# Antibody replacements against a cupin domain

The target is a cupin type-2 domain-containing protein from Diphyllobothriidae, possibly just one domain of it: MWYVCANHKLFQLKCVLKTCPEVFNDEEARAAHSLSQHGIDIQEDVLARIPSLFQGYSCIPYTFNPGMVFGEHSHNVDKKDVVVSGELEFTMYGETVVLKDGDTLVVPKGVRHAAKVVGSRPVEFFDATKN

The starting antibody Fv is: VH: QVQLQQSGTELMRPGASVKISCKAFGYIEPGDAINWMKQRPGQGLDWIGYIDLRSGETTNNRKFKGKATLTVDRSSSTAYMELSSLTSEDSAVYYCARSPPGGNGMDYWGQGTLVTVSA VL: DIVLTQSPTYLAVSLGQRATISCRASESLRYKVGSFLHWYQQKPGQPPKLLIYRASYLQSGIPARFSGSGSRTDFTLTINPVETDDVATYYCQQNLKTPWTFGSGTKLEIK

A model of the two together, with the target as the first chain:
């Protein structure tokens, strides 16, 4: 599996606070609960975790508008990415997936891949390059 | 690596039009845009607009509506800005600059083109 | 249009000391991941050069003595220590909303 889904449950999403038993049917409800009941902004929590997720990497933020298409290409360095917000359609190894809030992926150097911003929200995302 | 080369100094009369070029060298990525800025002597910078190098789509500052027209020649990776109905207020240095997609500013700039409008 | 107000207009700093330049936006420049505020250096006869993007990220090739901070409406460029090569005019710029706008500039001199 070349990507990690932060919200992998098919039917319900767990509260971001491990000691809270609440579950949700959609990300909007989960985010509203997290903020109102725990004072946790999910996007800020993801941003605060970036240094620990990508130790040894140089991270750069990007905001890509809906409809942006990145045709098939490769890099001469290994990369890790995290989608902070939005929906990013990503194609690699002949497989296409839509990455969402908190999802991460690894792109090995030399591997061909493509991406497209789908949905109506901009994609907020960190691109990390190994030092 | 991207390098932007602008056309040379223009000495113009009022009422004329001038077309300034900005040629991009290096790899052009999808969503790369060329921005244009005006800077009068000893003054700050006014953003004129940008043009997507591949699609030719523009976004323009209304302050320059009817004054500046942005175009692109995709085969030569060259952006153009045409200034019409020149007056002394158009005397300035004009810069082109690349902005990649992603919101991180303008990372490569041309050397500037001086336009002088005098009777 | 988003107005960027820089202060001071002129700044004289001794070699080796800290220079601090402020930029205040007429409305918040924050959207989701961060702020859409960038800093440029311009020396006479030269184009602007990008120093800091997204308020606090150092552009490749720029010395670490340049740093940026701030969020929403209040932003700061810091040069520490100031060197003779830093004599220039500094501009902040926003690209959150079109038209993109620049601050009026801060001219740094060595006293």
């Amino acid at each position: 599996m070349w990507y990690v889904c932060a919200n992998h449950k098919l039917f319900q999403l767990k509260c971001v606070l491990k000691t809270c038993p609440e579950v949700f049917n959609d990300e909007e409800a989960r985010a509203a609960h997290s903020l109102s009941q725990h004072g946790i902004d999910i996007q800020e929590d993801v941003l605060a975790r970036i240094p620990s997720l990508f130790q040894g990497y140089s991270c750069i933020p990007y905001t890509f508008n809906p409809g942006m298409v990145f045709g098939e290409h490769s890099h001469n360095v290994d990369k890790k990415d995290v989608v902070v917000s939005g929906e990013l359609e990503f194609t690699m190894y002949g497989e296409t997936v839509v990455l969402k809030d908190g999802d991460t992926l690894v792109v090995p150097k030399g591997v061909r891949h493509a991406a497209k911003v789908v949905g109506s929200r901009p994609v907020e995302f960190f691109d990390a390059t190994k030092n | 690596q991207v390098q932007l080369q602008q056309s040379g100094t223009e000495l113009m009369r009022p009422g004329a039009s001038v077309k300034i070029s900005c040629k991009a060298f290096g790899y052009i990525e999808p969503g790369d845009a060329i921005n244009w800025m005006k800077q009068r002597p000893g003054q700050g910078l006014d953003w004129i607009g940008y043009i997507d190098l591949r699609s030719g789509e523009t976004t323009n500052n209304r302050k320059f509506k009817g004054k500046a027209t942005l175009t692109v020649d995709r085969s030569s990776s060259t952006a153009y800005m045409e200034l019409s109905s020149l007056t002394s207020e158009d005397s300035a240095v004009y810069y082109c600059a690349r902005s990649p997609p992603g919101g991180n500013g303008m990372d490569y700039w041309g050397q500037g083109t001086l336009v002088t409008v005098s009777a | 249009d988003i107005v960027l107000t820089q202060s001071p207009t002129y700044l004289a700093v001794s070699l080796g000391q800290r220079a601090t330049i402020s930029c205040r936006a007429s409305e918040s420049l924050r959207y989701k991941v961060g702020s859409f505020l960038h800093w440029y250096q311009q020396k006479p006869g030269q184009p602007p050069k990008l120093l800091i993007y997204r308020a606090s990220y150092l552009q490749s090739g720029i010395p670490a003595r340049f740093s940026g901070s701030g969020s929403r409406t209040d932003f700061t460029l810091t040069i520490n220590p100031v060197e003779t090569d830093d004599v220039a005019t500094y501009y902040c710029q926003q690209n959150l909303k079109t038209p993109w706008t620049f601050g009026s500039g801060t001219k740094l001199e060595i006293k």

The site lies mainly on target strands, around I60–M68, V84 and E124. VH meets it through CDR-H3, and VL through CDR-L1, CDR-L2 and a framework position. Numbering is sequential along each chain, and residues without a VH or VL label belong to the target.

All structures and binding outcomes here are computed, and none has been measured. Each candidate is compared with the working design, the best so far.

## VL R30Q and VL Y31G

Problem: Are VL R30Q and VL Y31G together predicted to weaken or strengthen binding?

Solution: Strengthen it, greatly. The VL R30 salt bridge to E44 and VL Y31 packing on P122 disappear, and the glycine only grazes E124. However, VL K32 gains a hydrogen bond to Q43 and a backbone one to E124, while VL V33 trades L47 for P61. The loop seems to settle better, though neither replacement can be credited alone. Both are kept.

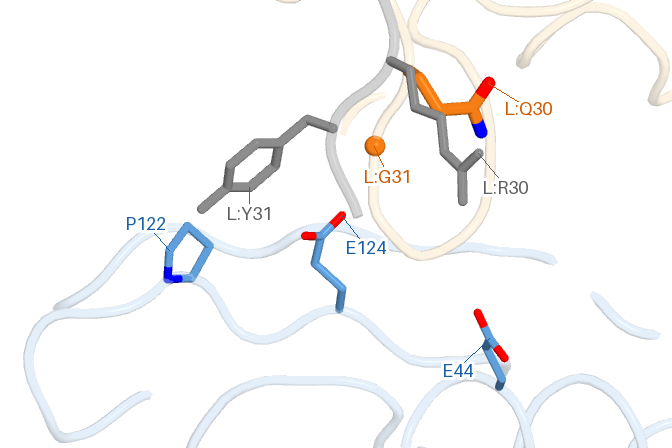
VL R30Q and VL Y31G near E44, P122 and E124, with old side chains gray, new ones orange and target residues blue. Only one of the repeated predictions is pictured each time, with dashes for its possible hydrogen bonds; the text follows the consensus of the predictions, so the two can differ.

## VL Y53F

Problem: Is predicted binding better after VL Y53F, or not?

Solution: Better, yes. This framework position packs on I60 with either ring. Contacts alone don't explain the gain, but shedding the hydroxyl may suit that nonpolar neighbor. VL F53 joins the working design.

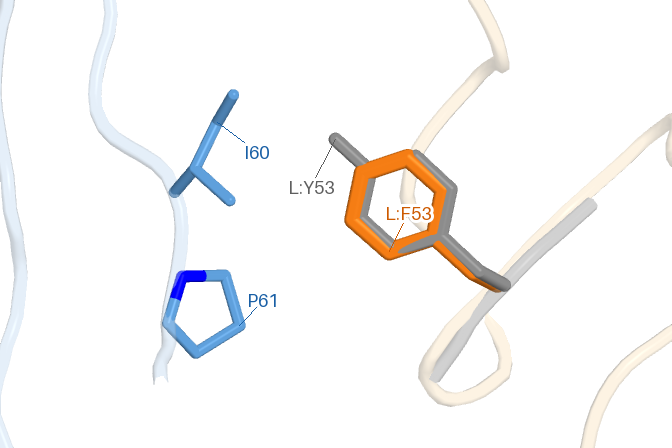
VL Y53F with I60 and P61.

## VH P101M and VL F36D

Problem: Should we expect VH P101M with VL F36D to boost binding?

Solution: No, expect a decline. In CDR-H3, methionine keeps proline's packing on F64 and M68 and adds F70. In CDR-L1, aspartate loses the ring's contact with T63. Lost packing or lost proline rigidity could be responsible, and the pair is dropped.

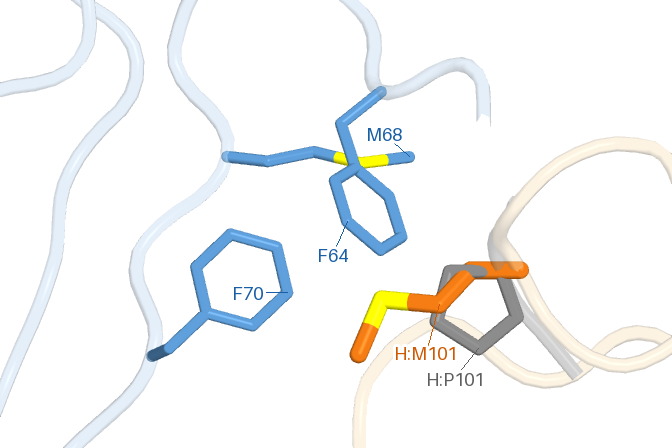
VH P101M with F64, M68 and F70.

## VL K32E

Problem: Is modelled binding preserved in the VL K32E candidate?

Solution: No, it is sharply reduced. Glutamate still touches S85 and keeps the backbone bond to E124, but loses the hydrogen bond and packing with Q43. It also puts a negative charge beside E124, probably adding repulsion. Lysine stays.

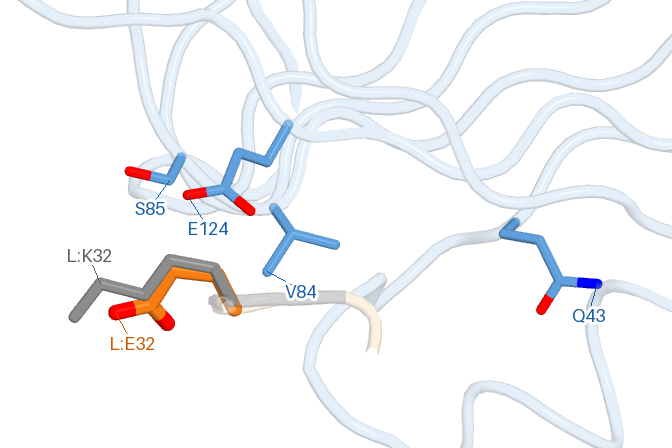
VL K32E with Q43, V84, S85 and E124.

## VH P101Y

Problem: What would you expect VH P101Y to do to binding strength, if anything?

Solution: Probably weaken it. Tyrosine retains F64 and M68 and reaches F70, so lost contacts are not the explanation. Proline may hold CDR-H3 in a useful shape, and it remains.

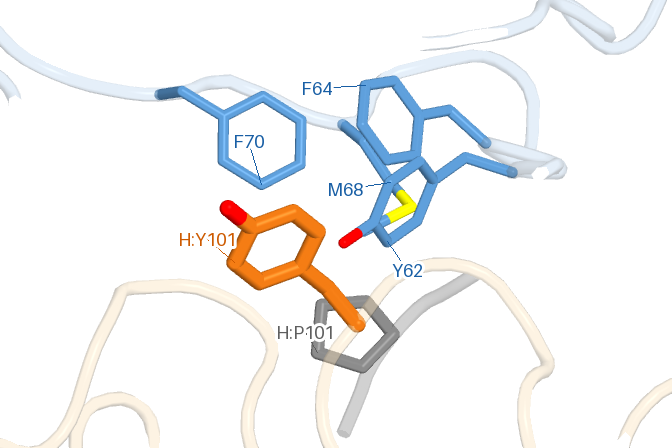
VH P101Y with Y62, F64, M68 and F70.

## VH N104Q and VL G31A

Problem: With VH N104Q and VL G31A, is the candidate a stronger or weaker predicted binder than the working design?

Solution: A weaker one. Glutamine preserves the CDR-H3 hydrogen bond to the P61 backbone and adds packing on Y62. Alanine brushes T63 as well as E124, while neighboring VL K32 loses S85. Either larger residue might disturb the fit, and neither is kept.

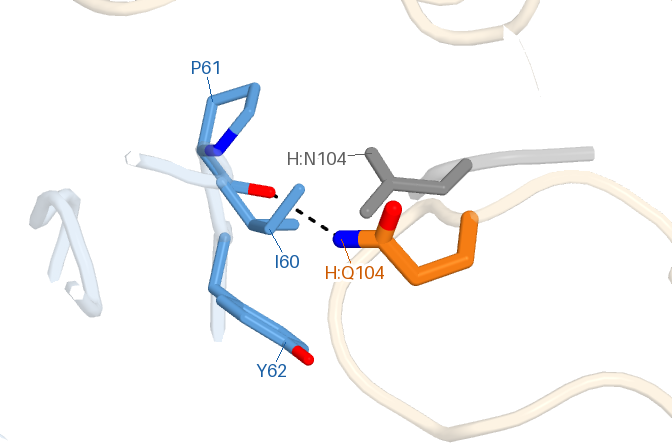
VH N104Q with I60, P61 and Y62.

## VH G31Y

Problem: Does VH G31Y weaken or strengthen predicted binding?

Solution: It strengthens it. Glycine in CDR-H1 hardly reaches M68, whereas tyrosine packs on M68 and F70 and hydrogen-bonds to the V69 backbone. A ring with a polar tip appears well matched to this nonpolar patch and its accessible backbone. The replacement is carried forward.

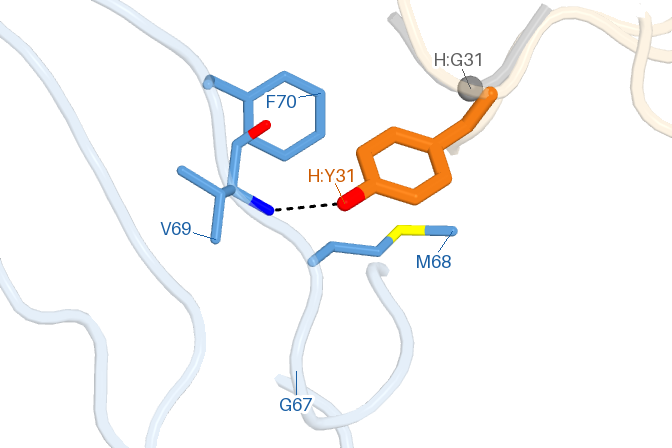
VH G31Y with G67, M68, V69 and F70.

## VL F53E

Problem: Is binding expected to be better after VL F53E, or not?

Solution: It is expected to be much worse. Glutamate still lies against I60, where a charge is probably costly. Other contacts shift too: VH P101 loses M68, VL K32 loses its backbone bond to E124, and VL V33 trades E124 for L47. New packing of VH N104 on Y62 and VL Y57 on F126 evidently cannot compensate. Phenylalanine stays.

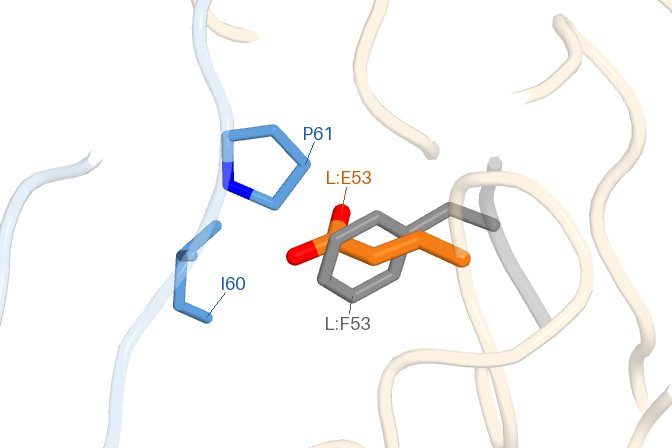
VL F53E with I60 and P61.

## VH G102R

Problem: Should we expect a boost in binding from VH G102R?

Solution: No, expect a steep decline. Glycine forms a backbone-to-backbone hydrogen bond with T63. Arginine bonds to N65 instead, and VH P101 loses the contact it has with F70 in the working design. The side chain likely prevents close backbone pairing, and glycine is retained.

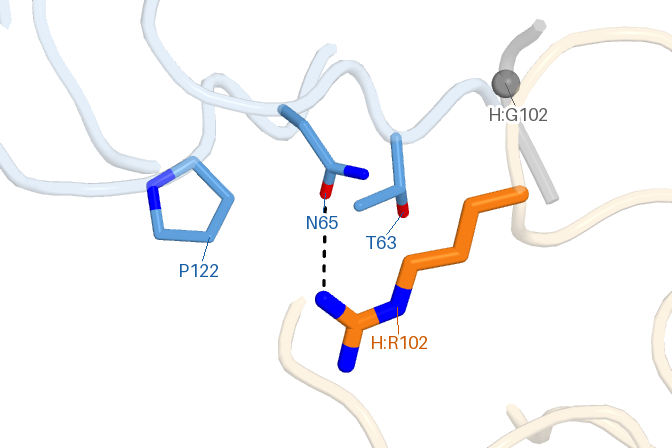
VH G102R with T63, N65 and P122, the old binder laid onto the new pose.

## VH Y31R

Problem: Does the VH Y31R candidate preserve predicted binding?

Solution: No, it is reduced. Arginine touches F70 but gives up the M68 packing and the V69 backbone bond. Length alone seems a poor substitute for the ring and hydroxyl, so tyrosine stays.

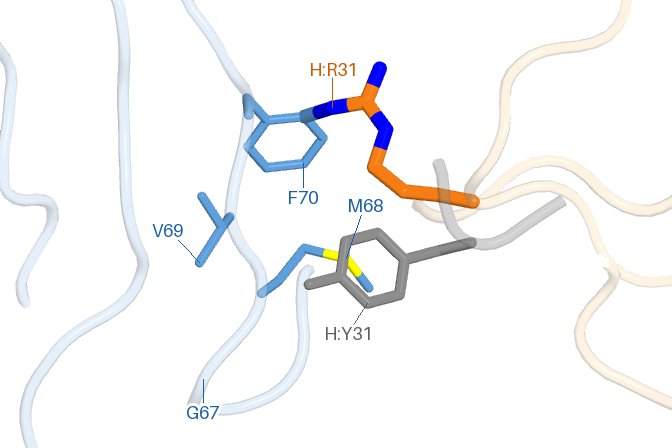
VH Y31R with G67, M68, V69 and F70.

## VH G103P

Problem: What effect on binding, if any, would you expect from VH G103P?

Solution: Probably a severe weakening. Glycine only skims T63, yet with proline no reliable bound arrangement emerges. Proline restricts the backbone and removes its amide hydrogen, which may distort CDR-H3 beside the VH G102 bond. The candidate is set aside.

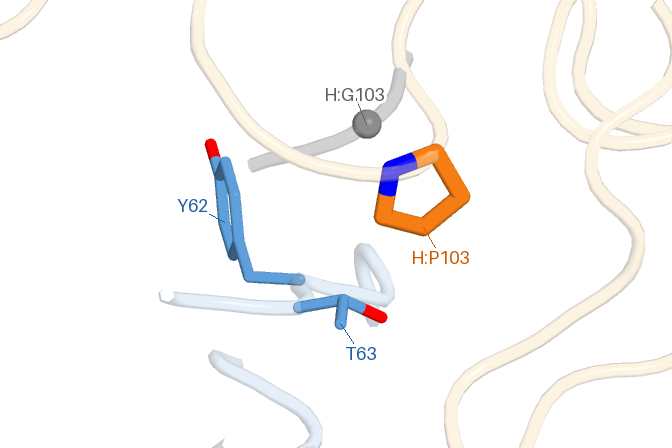
VH G103P with Y62 and T63, the candidate laid onto the earlier design's pose.

## VL K32F

Problem: Which better describes the VL K32F candidate, a stronger predicted binder or a weaker one?

Solution: A far weaker one. It cannot be placed on the target with confidence, so its contacts are unknown. A ring offers neither lysine's hydrogen bond to Q43 nor a positive charge near E124, a plausible shortcoming here as with glutamate. Lysine is kept.

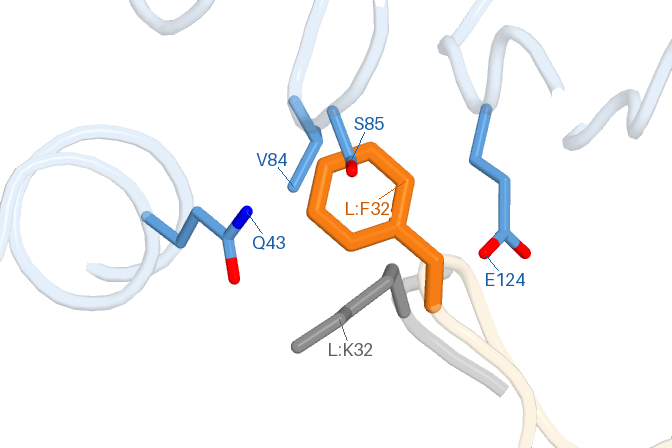
VL K32F with Q43, V84, S85 and E124, the candidate laid onto the earlier design's pose.

## VH G103R

Problem: Is VH G103R predicted to weaken or strengthen binding?

Solution: Neither; it holds about steady. Arginine turns a faint touch on T63 into packing, without clear benefit. There is apparently room for a side chain, which suggests that proline's difficulty lies in the backbone. The working design is unchanged.

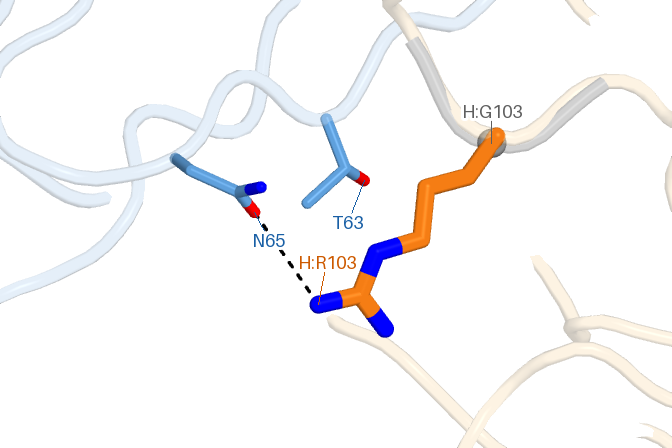
VH G103R with T63 and N65.

## VH P101F

Problem: Is modelled binding better after VH P101F, or not?

Solution: No, it is worse. Proline in the working design touches F64, M68 and F70, while phenylalanine loses M68. As with tyrosine, a bigger ring seems not to replace proline's compact, rigid shape. Proline stays.

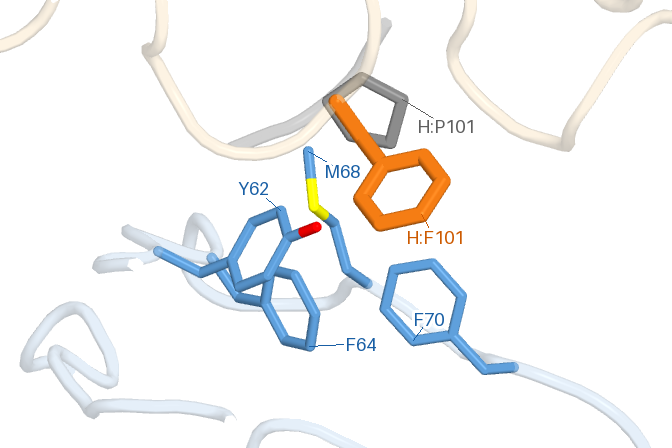
VH P101F with Y62, F64, M68 and F70.

## What this target wants from a binder

The best design carries VH G31Y, VL R30Q, VL Y31G and VL Y53F, and is predicted to bind far better than the start, with a confidently modelled interface: VH: QVQLQQSGTELMRPGASVKISCKAFGYIEPYDAINWMKQRPGQGLDWIGYIDLRSGETTNNRKFKGKATLTVDRSSSTAYMELSSLTSEDSAVYYCARSPPGGNGMDYWGQGTLVTVSA VL: DIVLTQSPTYLAVSLGQRATISCRASESLQGKVGSFLHWYQQKPGQPPKLLIFRASYLQSGIPARFSGSGSRTDFTLTINPVETDDVATYYCQQNLKTPWTFGSGTKLEIK

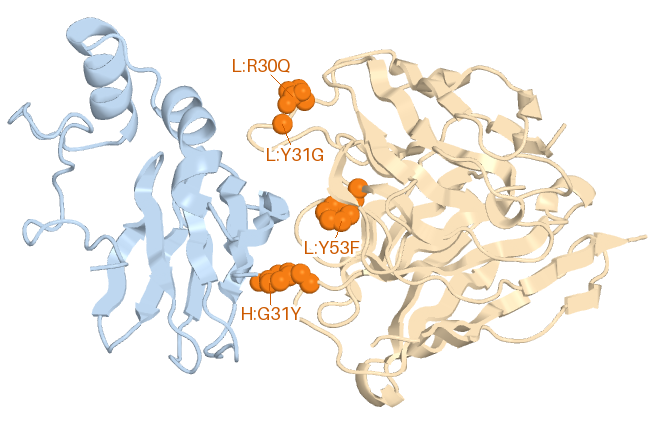
The final complex, with the target pale blue, the binder pale orange and side chains that differ from the start as orange spheres.

In VH, the predictions favor tyrosine at 31 for M68, F70 and the V69 backbone, compact proline at 101 against F64, M68 and F70, and glycine at 102 for backbone pairing with T63. VH N104 bonds to the P61 backbone, though it is never varied alone.

In VL, they favor lysine at 32 between Q43 and E124, a nonpolar ring at 53 on I60, and Q30 with G31 as a pair. VL V33 packs on P61, V84 and E124–F126, while VL F36, R54 and Y57 cover P61 and T63, although their individual contributions are untested.

The predictions disfavor arginine at VH 31 or 102, large rings at VH 101, proline at VH 103, glutamate at VL 32 or 53, and phenylalanine at VL 32. Extra contacts alone do not ensure a predicted gain: loop shape and matching chemistry appear to matter more.